# Design review: a minibinder against a DUF3168 domain-containing protein

An arginine on a strand of the target, a DUF3168 domain-containing protein, met three aromatic side chains and an aspartate of the starting binder. This 67-residue minibinder laid its first helix across the target's sheet and paired its third strand with the sheet's edge. All structures, and all judgments of whether binding rose, fell or held, were computed rather than measured.

Target sequence: MTSLSVGKIIRSMMMADASIKTKATKVFPVVTDKANLPYIAYRRAGIEPKPFKGGNADTVTVEVLVFTADYESGVELAEDVRRVLDCQQGEIDGLTMRSCTLADGEEAYQDDAYVQKLVFTIKA

Starting binder: MTLREILIRIIRIFYGVSYEEASRMLSRAKLEADGAIVLYDEDGREYDYFYIEGEGIEENLEEEINN

Structure prediction before any mutation:
């Protein structure tokens, strides 16, 4: 449950932020199985373990995708995500994220959604 | 767009796969109690997971994934 669960730390930090929570969960008229923009998805993309040191020295890569209906709101939400995660530390359930640093950013547009992709390097 | 289509979009972007492959990956996925959407290979072994946050999404994930 060590560095493999860093996603829980990331989720907790993002969902604790009032601006992100408001923007990502703000209103929409959902009636059936449809969902509206915006939304945020994230995953652990890679792990570089260092077990010889007897501690948790893993380097973890996390990808965060921010999907929005217009470009400007995507940039704003991505900036909120960076503010919450970049150069930060955190802990949940005994797992410690010693650092989290923005390593890359990329923009895309797919099927009427603007996408901001943020890549963080995490030392856990 | 439907939740299924959103999940397929996310998988296509995260994993660089076709719509057809993403659909197959989603068909094998399971939703955990903490909100993680867990991906399993054809042999039933867990190999990754991701999360999604957004208005109206959590209400429909269970039905879409775990059926």
């Amino acid at each position: 449950m060590t560095s493999l669960s860093v996603g829980k730390i990331i989720r907790s930090m993002m969902m604790a932020d009032a601006s992100i929570k408001t923007k990502a969960t703000k209103v929409f008229p959902v009636v059936t199985d449809k969902a509206n923009l915006p939304y945020i998805a994230y995953r652990r993309a890679g792990i570089e373990p260092k077990p010889f040191k007897g501690g948790n020295a893993d380097t973890v890569t996390v990808e965060v995708l921010v999907f929005t209906a217009d470009y400007e709101s995507g940039v704003e939400l991505a900036e909120d995500v960076r503010r919450v995660l970049d150069c930060q530390q955190g802990e949940i359930d005994g797992l410690t994220m010693r650092s989290c640093t923005l390593a890359d950013g990329e923009e895309a547009y797919q099927d009427d959604a603007y996408v901001q992709k943020l890549v963080f390097t995490i030392k856990a | 767009m439907t939740l299924r289509e959103i999940l397929i979009r996310i998988i296509r972007i995260f994993y660089g796969v076709s719509y057809e492959e993403a659909s197959r990956m989603l068909s094998r996925a399971k939703l955990e109690a903490d909100g993680a959407i867990v991906l399993y290979d054809e042999d039933g072994r867990e190999y990754d997971y991701f999360y999604i946050e957004g208005e109206g999404i959590e209400e429909n994930l269970e039905e879409e994934i775990n059926n």

Each mutant was compared with the working design, the best binder up to that point.

## The helices and the paired strand

I57V shortened a side chain in binder helix 3 that rested against target Y39. In this mutant, the predicted interaction was preserved. The valine only grazed target A35, suggesting that the lost contact mattered little. The working design kept isoleucine.

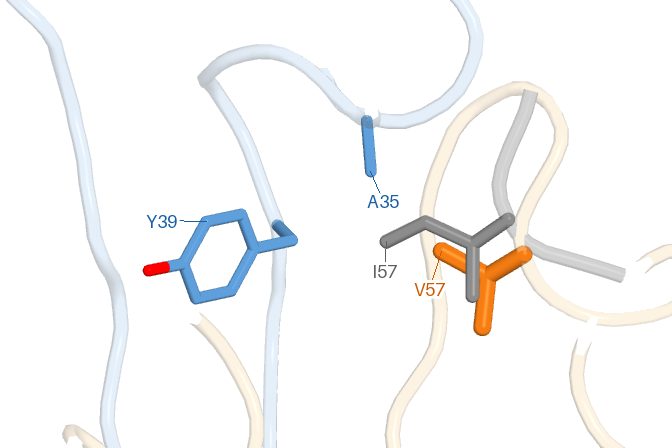
Binder I57V beside target A35 and Y39, with the old side chain gray, the new one orange and target residues blue. In every panel, a dashed line is a polar contact in that particular model; the text goes by what most predictions agree on, which may be fewer bonds.

I6V and F14Y altered binder helix 1, where I6 touched target A35 and Y39, and F14 sat among target A41, Y42, R43, E63 and L65. The modelled grip loosened, and the pair was dropped. The complex could not be placed reliably, so no contacts explain the loss or assign it to either substitution.

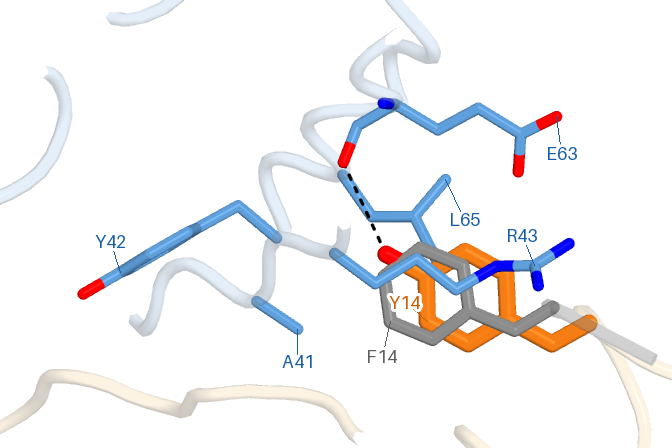
Binder F14Y with target A41, Y42, R43, E63 and L65.

Y49S and E53I changed binder strand 3. The tyrosine had hydrogen-bonded to the backbone of target L4, while the glutamate formed a salt bridge with target R11, touched M15 and hydrogen-bonded to Y42. The mutant showed better predicted binding and became the working design. The serine merely brushed target R43, but the isoleucine lay against target R11, M14, M15 and Y42 and kept the backbone bond to I40. Binder E58 took over the salt bridge. A branched hydrocarbon plausibly suited this methionine-rich patch, although neither substitution was tested alone.

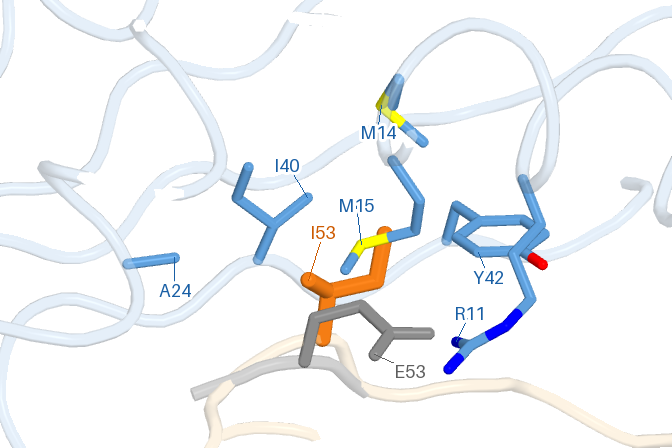
Binder E53I with target R11, M14, M15, A24, I40 and Y42.

## Around target R43

I10M and Y15E replaced an isoleucine that touched target Y39, A41 and F67 and a tyrosine that leaned on target R43. Together they were predicted to disfavor complex formation strongly, and neither was kept. The methionine retained the same partners and the glutamate formed a salt bridge with R43, while binder I13 and F14 lost contact with target V115 and E63, respectively. The longer methionine may have unsettled the helix, but its effect was not isolated.

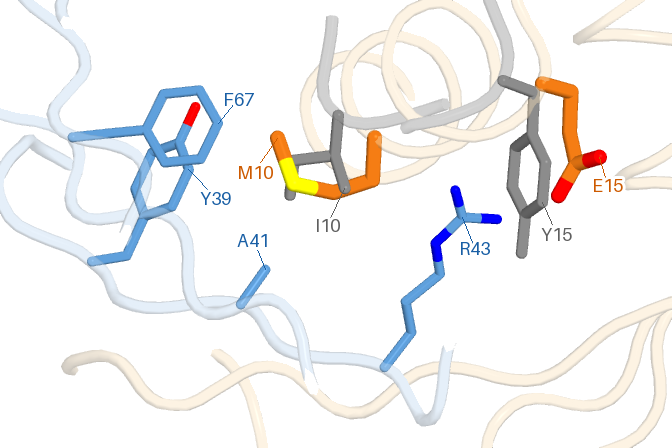
Binder I10M and Y15E with target Y39, A41, R43 and F67.

F50E put an acid in place of a strand 3 ring that lay against target R43. The computed interaction was weakened, so phenylalanine stayed. The glutamate scarcely reached target Y42 and R43, and binder D48 traded its salt bridge with target R43 for one with R44. A flat ring probably covered the arginine better than a flexible acid could.

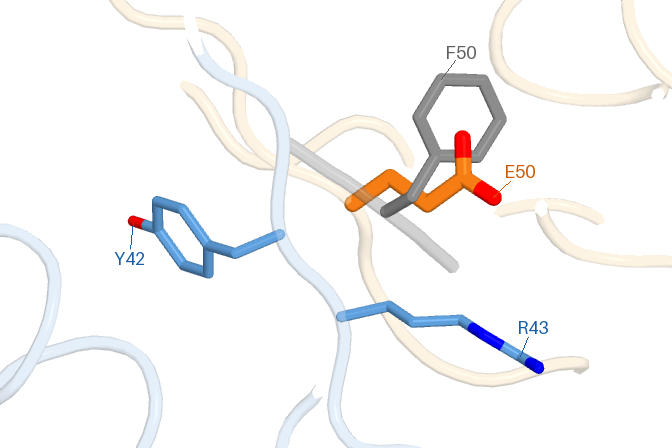
Binder F50E with target Y42 and R43.

Y15D altered the binder's tyrosine lying against target R43. The predicted grip stayed about as it was, and the working design did not change. The aspartate made a salt bridge with that arginine, perhaps just compensating for the lost ring contact.

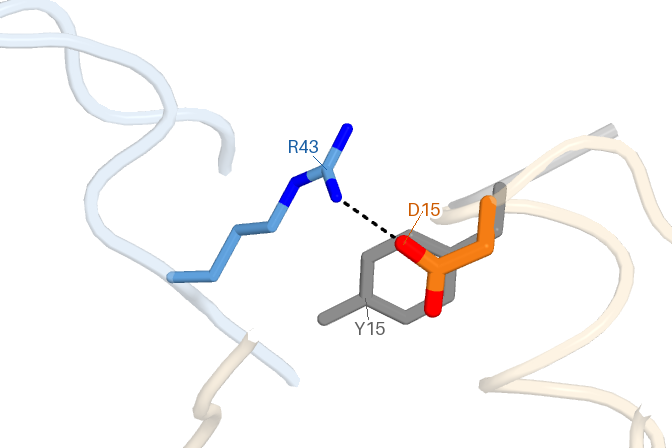
Binder Y15D with target R43.

Y15Q exchanged the same tyrosine on target R43 for a neutral amide. The mutant showed essentially unchanged predicted binding and was not carried forward. Glutamine made little contact with the arginine, which suggests that this binder position contributed little. It also casts more suspicion on the methionine in the I10M and Y15E pair.

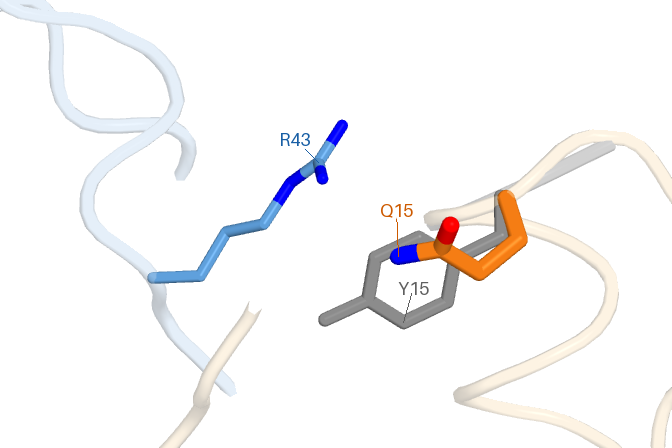
Binder Y15Q with target R43.

## The flank of helix 1 and the ends of strand 3

R9N shortened a helix 1 arginine that hydrogen-bonded to target Y39 and the D111 backbone and lay against F67 and A113. The substitution was predicted to disfavor complex formation and was set aside. Asparagine touched and hydrogen-bonded to target Q110 alone, apparently lacking the reach to serve the arginine's several partners.

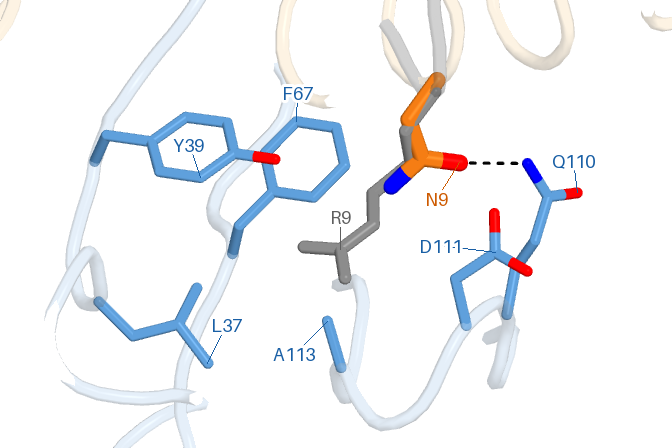
Binder R9N with target L37, Y39, F67, Q110, D111 and A113.

I53R placed a positive charge where isoleucine had contacted target R11, M14, M15 and Y42. In this mutant the modelled interaction was weakened, and isoleucine was retained. The arginine kept the backbone bond to target I40 but packed only against M15, and binder E58 lost its salt bridge with target R11. Poorer nonpolar coverage and repulsion from R11 are both plausible causes.

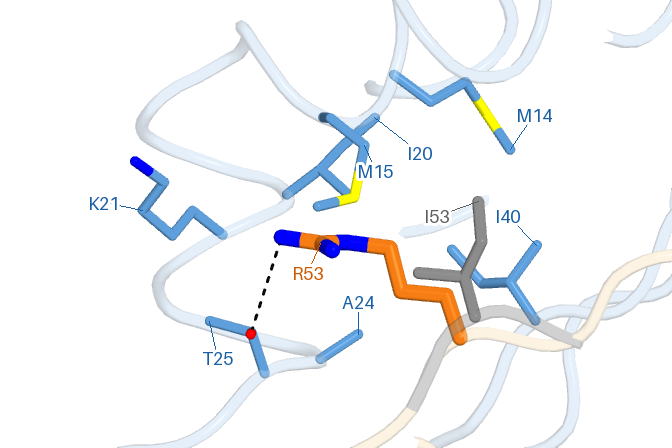
Binder I53R with target M14, M15, I20, K21, A24, T25 and I40.

D48E lengthened the strand 3 acid that formed a salt bridge with target R43. The binder's computed grip remained much the same, and the substitution was not adopted. Glutamate made the same bridge, so the extra methylene seemed to offer nothing new.

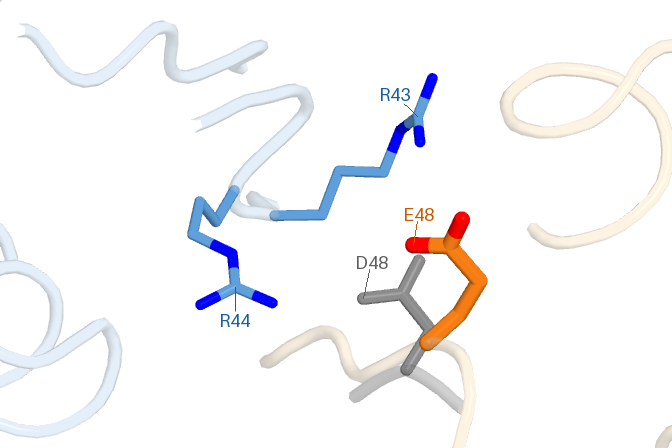
Binder D48E with target R43 and R44.

G54L added a side chain to a binder loop glycine that had only skimmed target A24 and Y39. The mutant showed poorer predicted binding, so glycine stayed. Leucine settled against target Y39, but binder I57 lost its contacts with target N36 and Y39, and binder I6 also left N36. The added bulk may have displaced neighbors that already covered this surface.

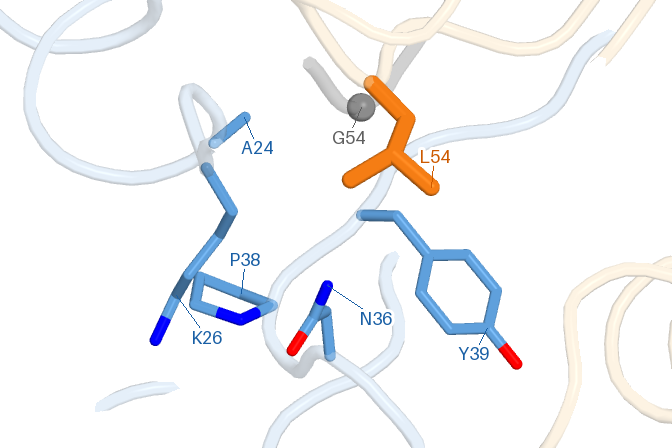
Binder G54L with target A24, K26, N36, P38 and Y39.

D48S replaced the aspartate paired with target R43 by a small, neutral side chain. It was predicted to favor complex formation and entered the working design. Serine hardly touched the arginine and no new contact appeared, so the contacts do not explain the gain. Possibly the salt bridge had not repaid the cost of stripping water from an acid.

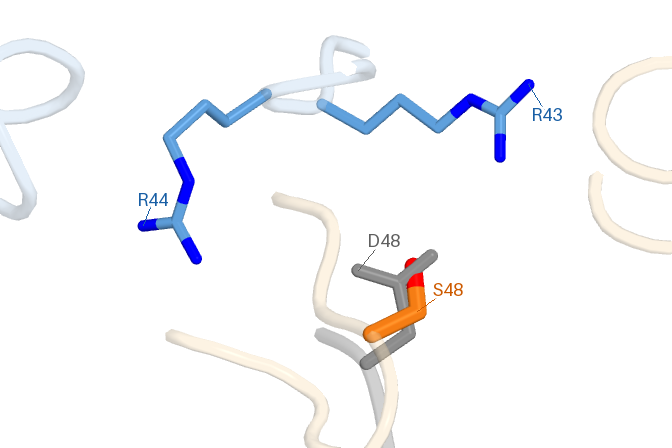
Binder D48S with target R43 and R44.

## The face of the target's sheet

F14S and E58A removed the binder's ring from among target A41, Y42, R43, E63 and L65, along with the acid bridging to target R11. The predicted interaction was greatly weakened, and both were discarded. Serine kept only the backbone hydrogen bond to R43, and alanine had no stable partner. Losing the ring's broad packing probably mattered, although the lost salt bridge may have contributed.

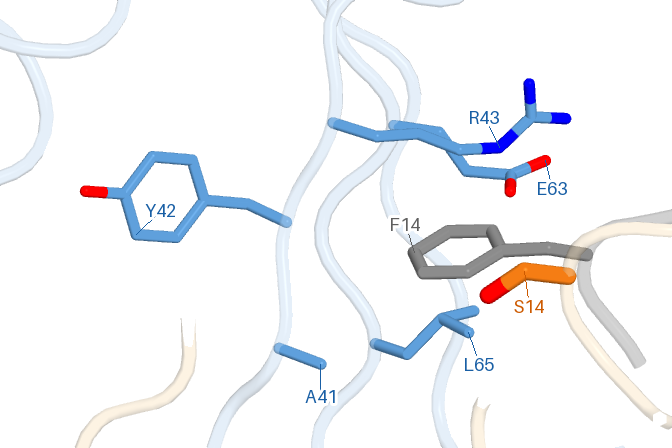
Binder F14S with target A41, Y42, R43, E63 and L65.

I10T altered the helix 1 isoleucine that touched target Y39, A41 and F67. The modelled grip tightened, and this mutant became the working design. Threonine still contacted F67 and now hydrogen-bonded to Y39. Its compact, branched shape likely preserved some packing while giving the tyrosine a polar partner.

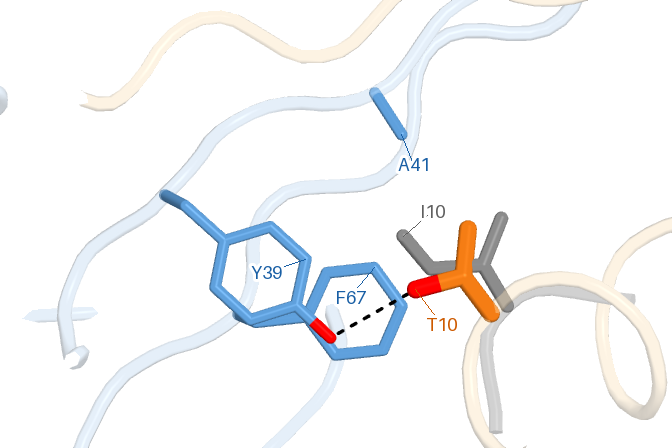
Binder I10T with target Y39, A41 and F67.

F14Y, this time alone, added a hydroxyl to the ring seated among target A41, Y42, R43, E63 and L65. The mutant showed far poorer predicted binding, and phenylalanine was kept. Tyrosine retained all those contacts and added hydrogen bonds to the backbone of target A41, Y42 and E63, so the contacts alone do not account for the loss. The hydroxyl may have crowded the site or been costly to bury.

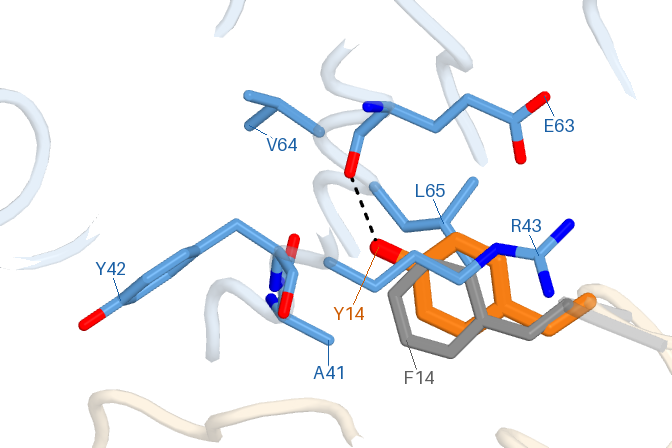
Binder F14Y with target A41, Y42, R43, E63, V64 and L65.

I57V was tried again, with the isoleucine now touching target N36 and Y39. It was predicted to leave complex formation essentially unaffected and was not adopted. Valine kept both contacts, again suggesting that the extra carbon was dispensable.

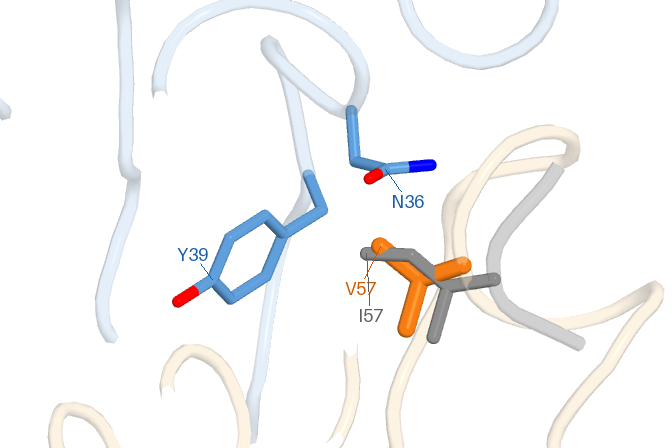
Binder I57V with target N36 and Y39.

## The whole interface

The best design carried I10T, D48S, Y49S and E53I. Its predicted binding was far better than that of the start, and its interface was modelled with confidence.

Best design: MTLREILIRTIRIFYGVSYEEASRMLSRAKLEADGAIVLYDEDGREYSSFYIIGEGIEENLEEEINN

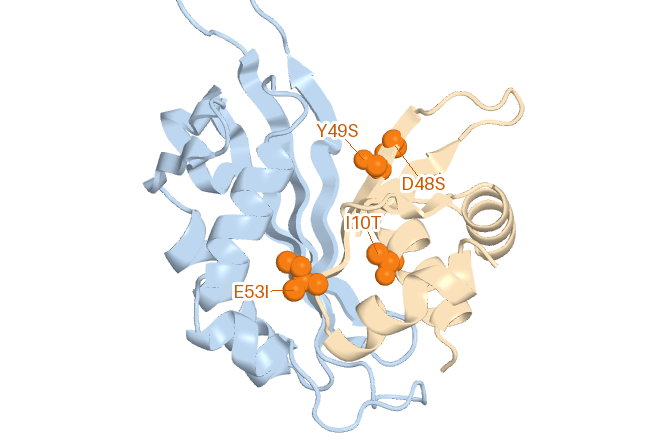
The whole final complex, with the target pale blue, the binder pale orange and side chains that differ from the start as orange spheres.

On binder helix 1, the predictions favored phenylalanine at 14 against the target's sheet, with a long arginine at 9 and a compact threonine at 10 both hydrogen-bonding to target Y39. On strand 3, whose backbone paired with target I40 and Y42, they favored a ring at 50 against target R43, serine over an acid at 48, and a nonpolar side chain at 53 against target M15 and Y42. Serine at 49 was assessed only alongside E53I, and binder positions 15 and 57 tolerated the single substitutions tried.

The predictions argued against tyrosine at binder position 14, a short amide at 9, an acid at 50, a positive charge at 53 and bulk at 54. Around target R43 they favored keeping the packing of binder F14 and F50, and no mutant that added a salt bridge to that arginine improved predicted binding.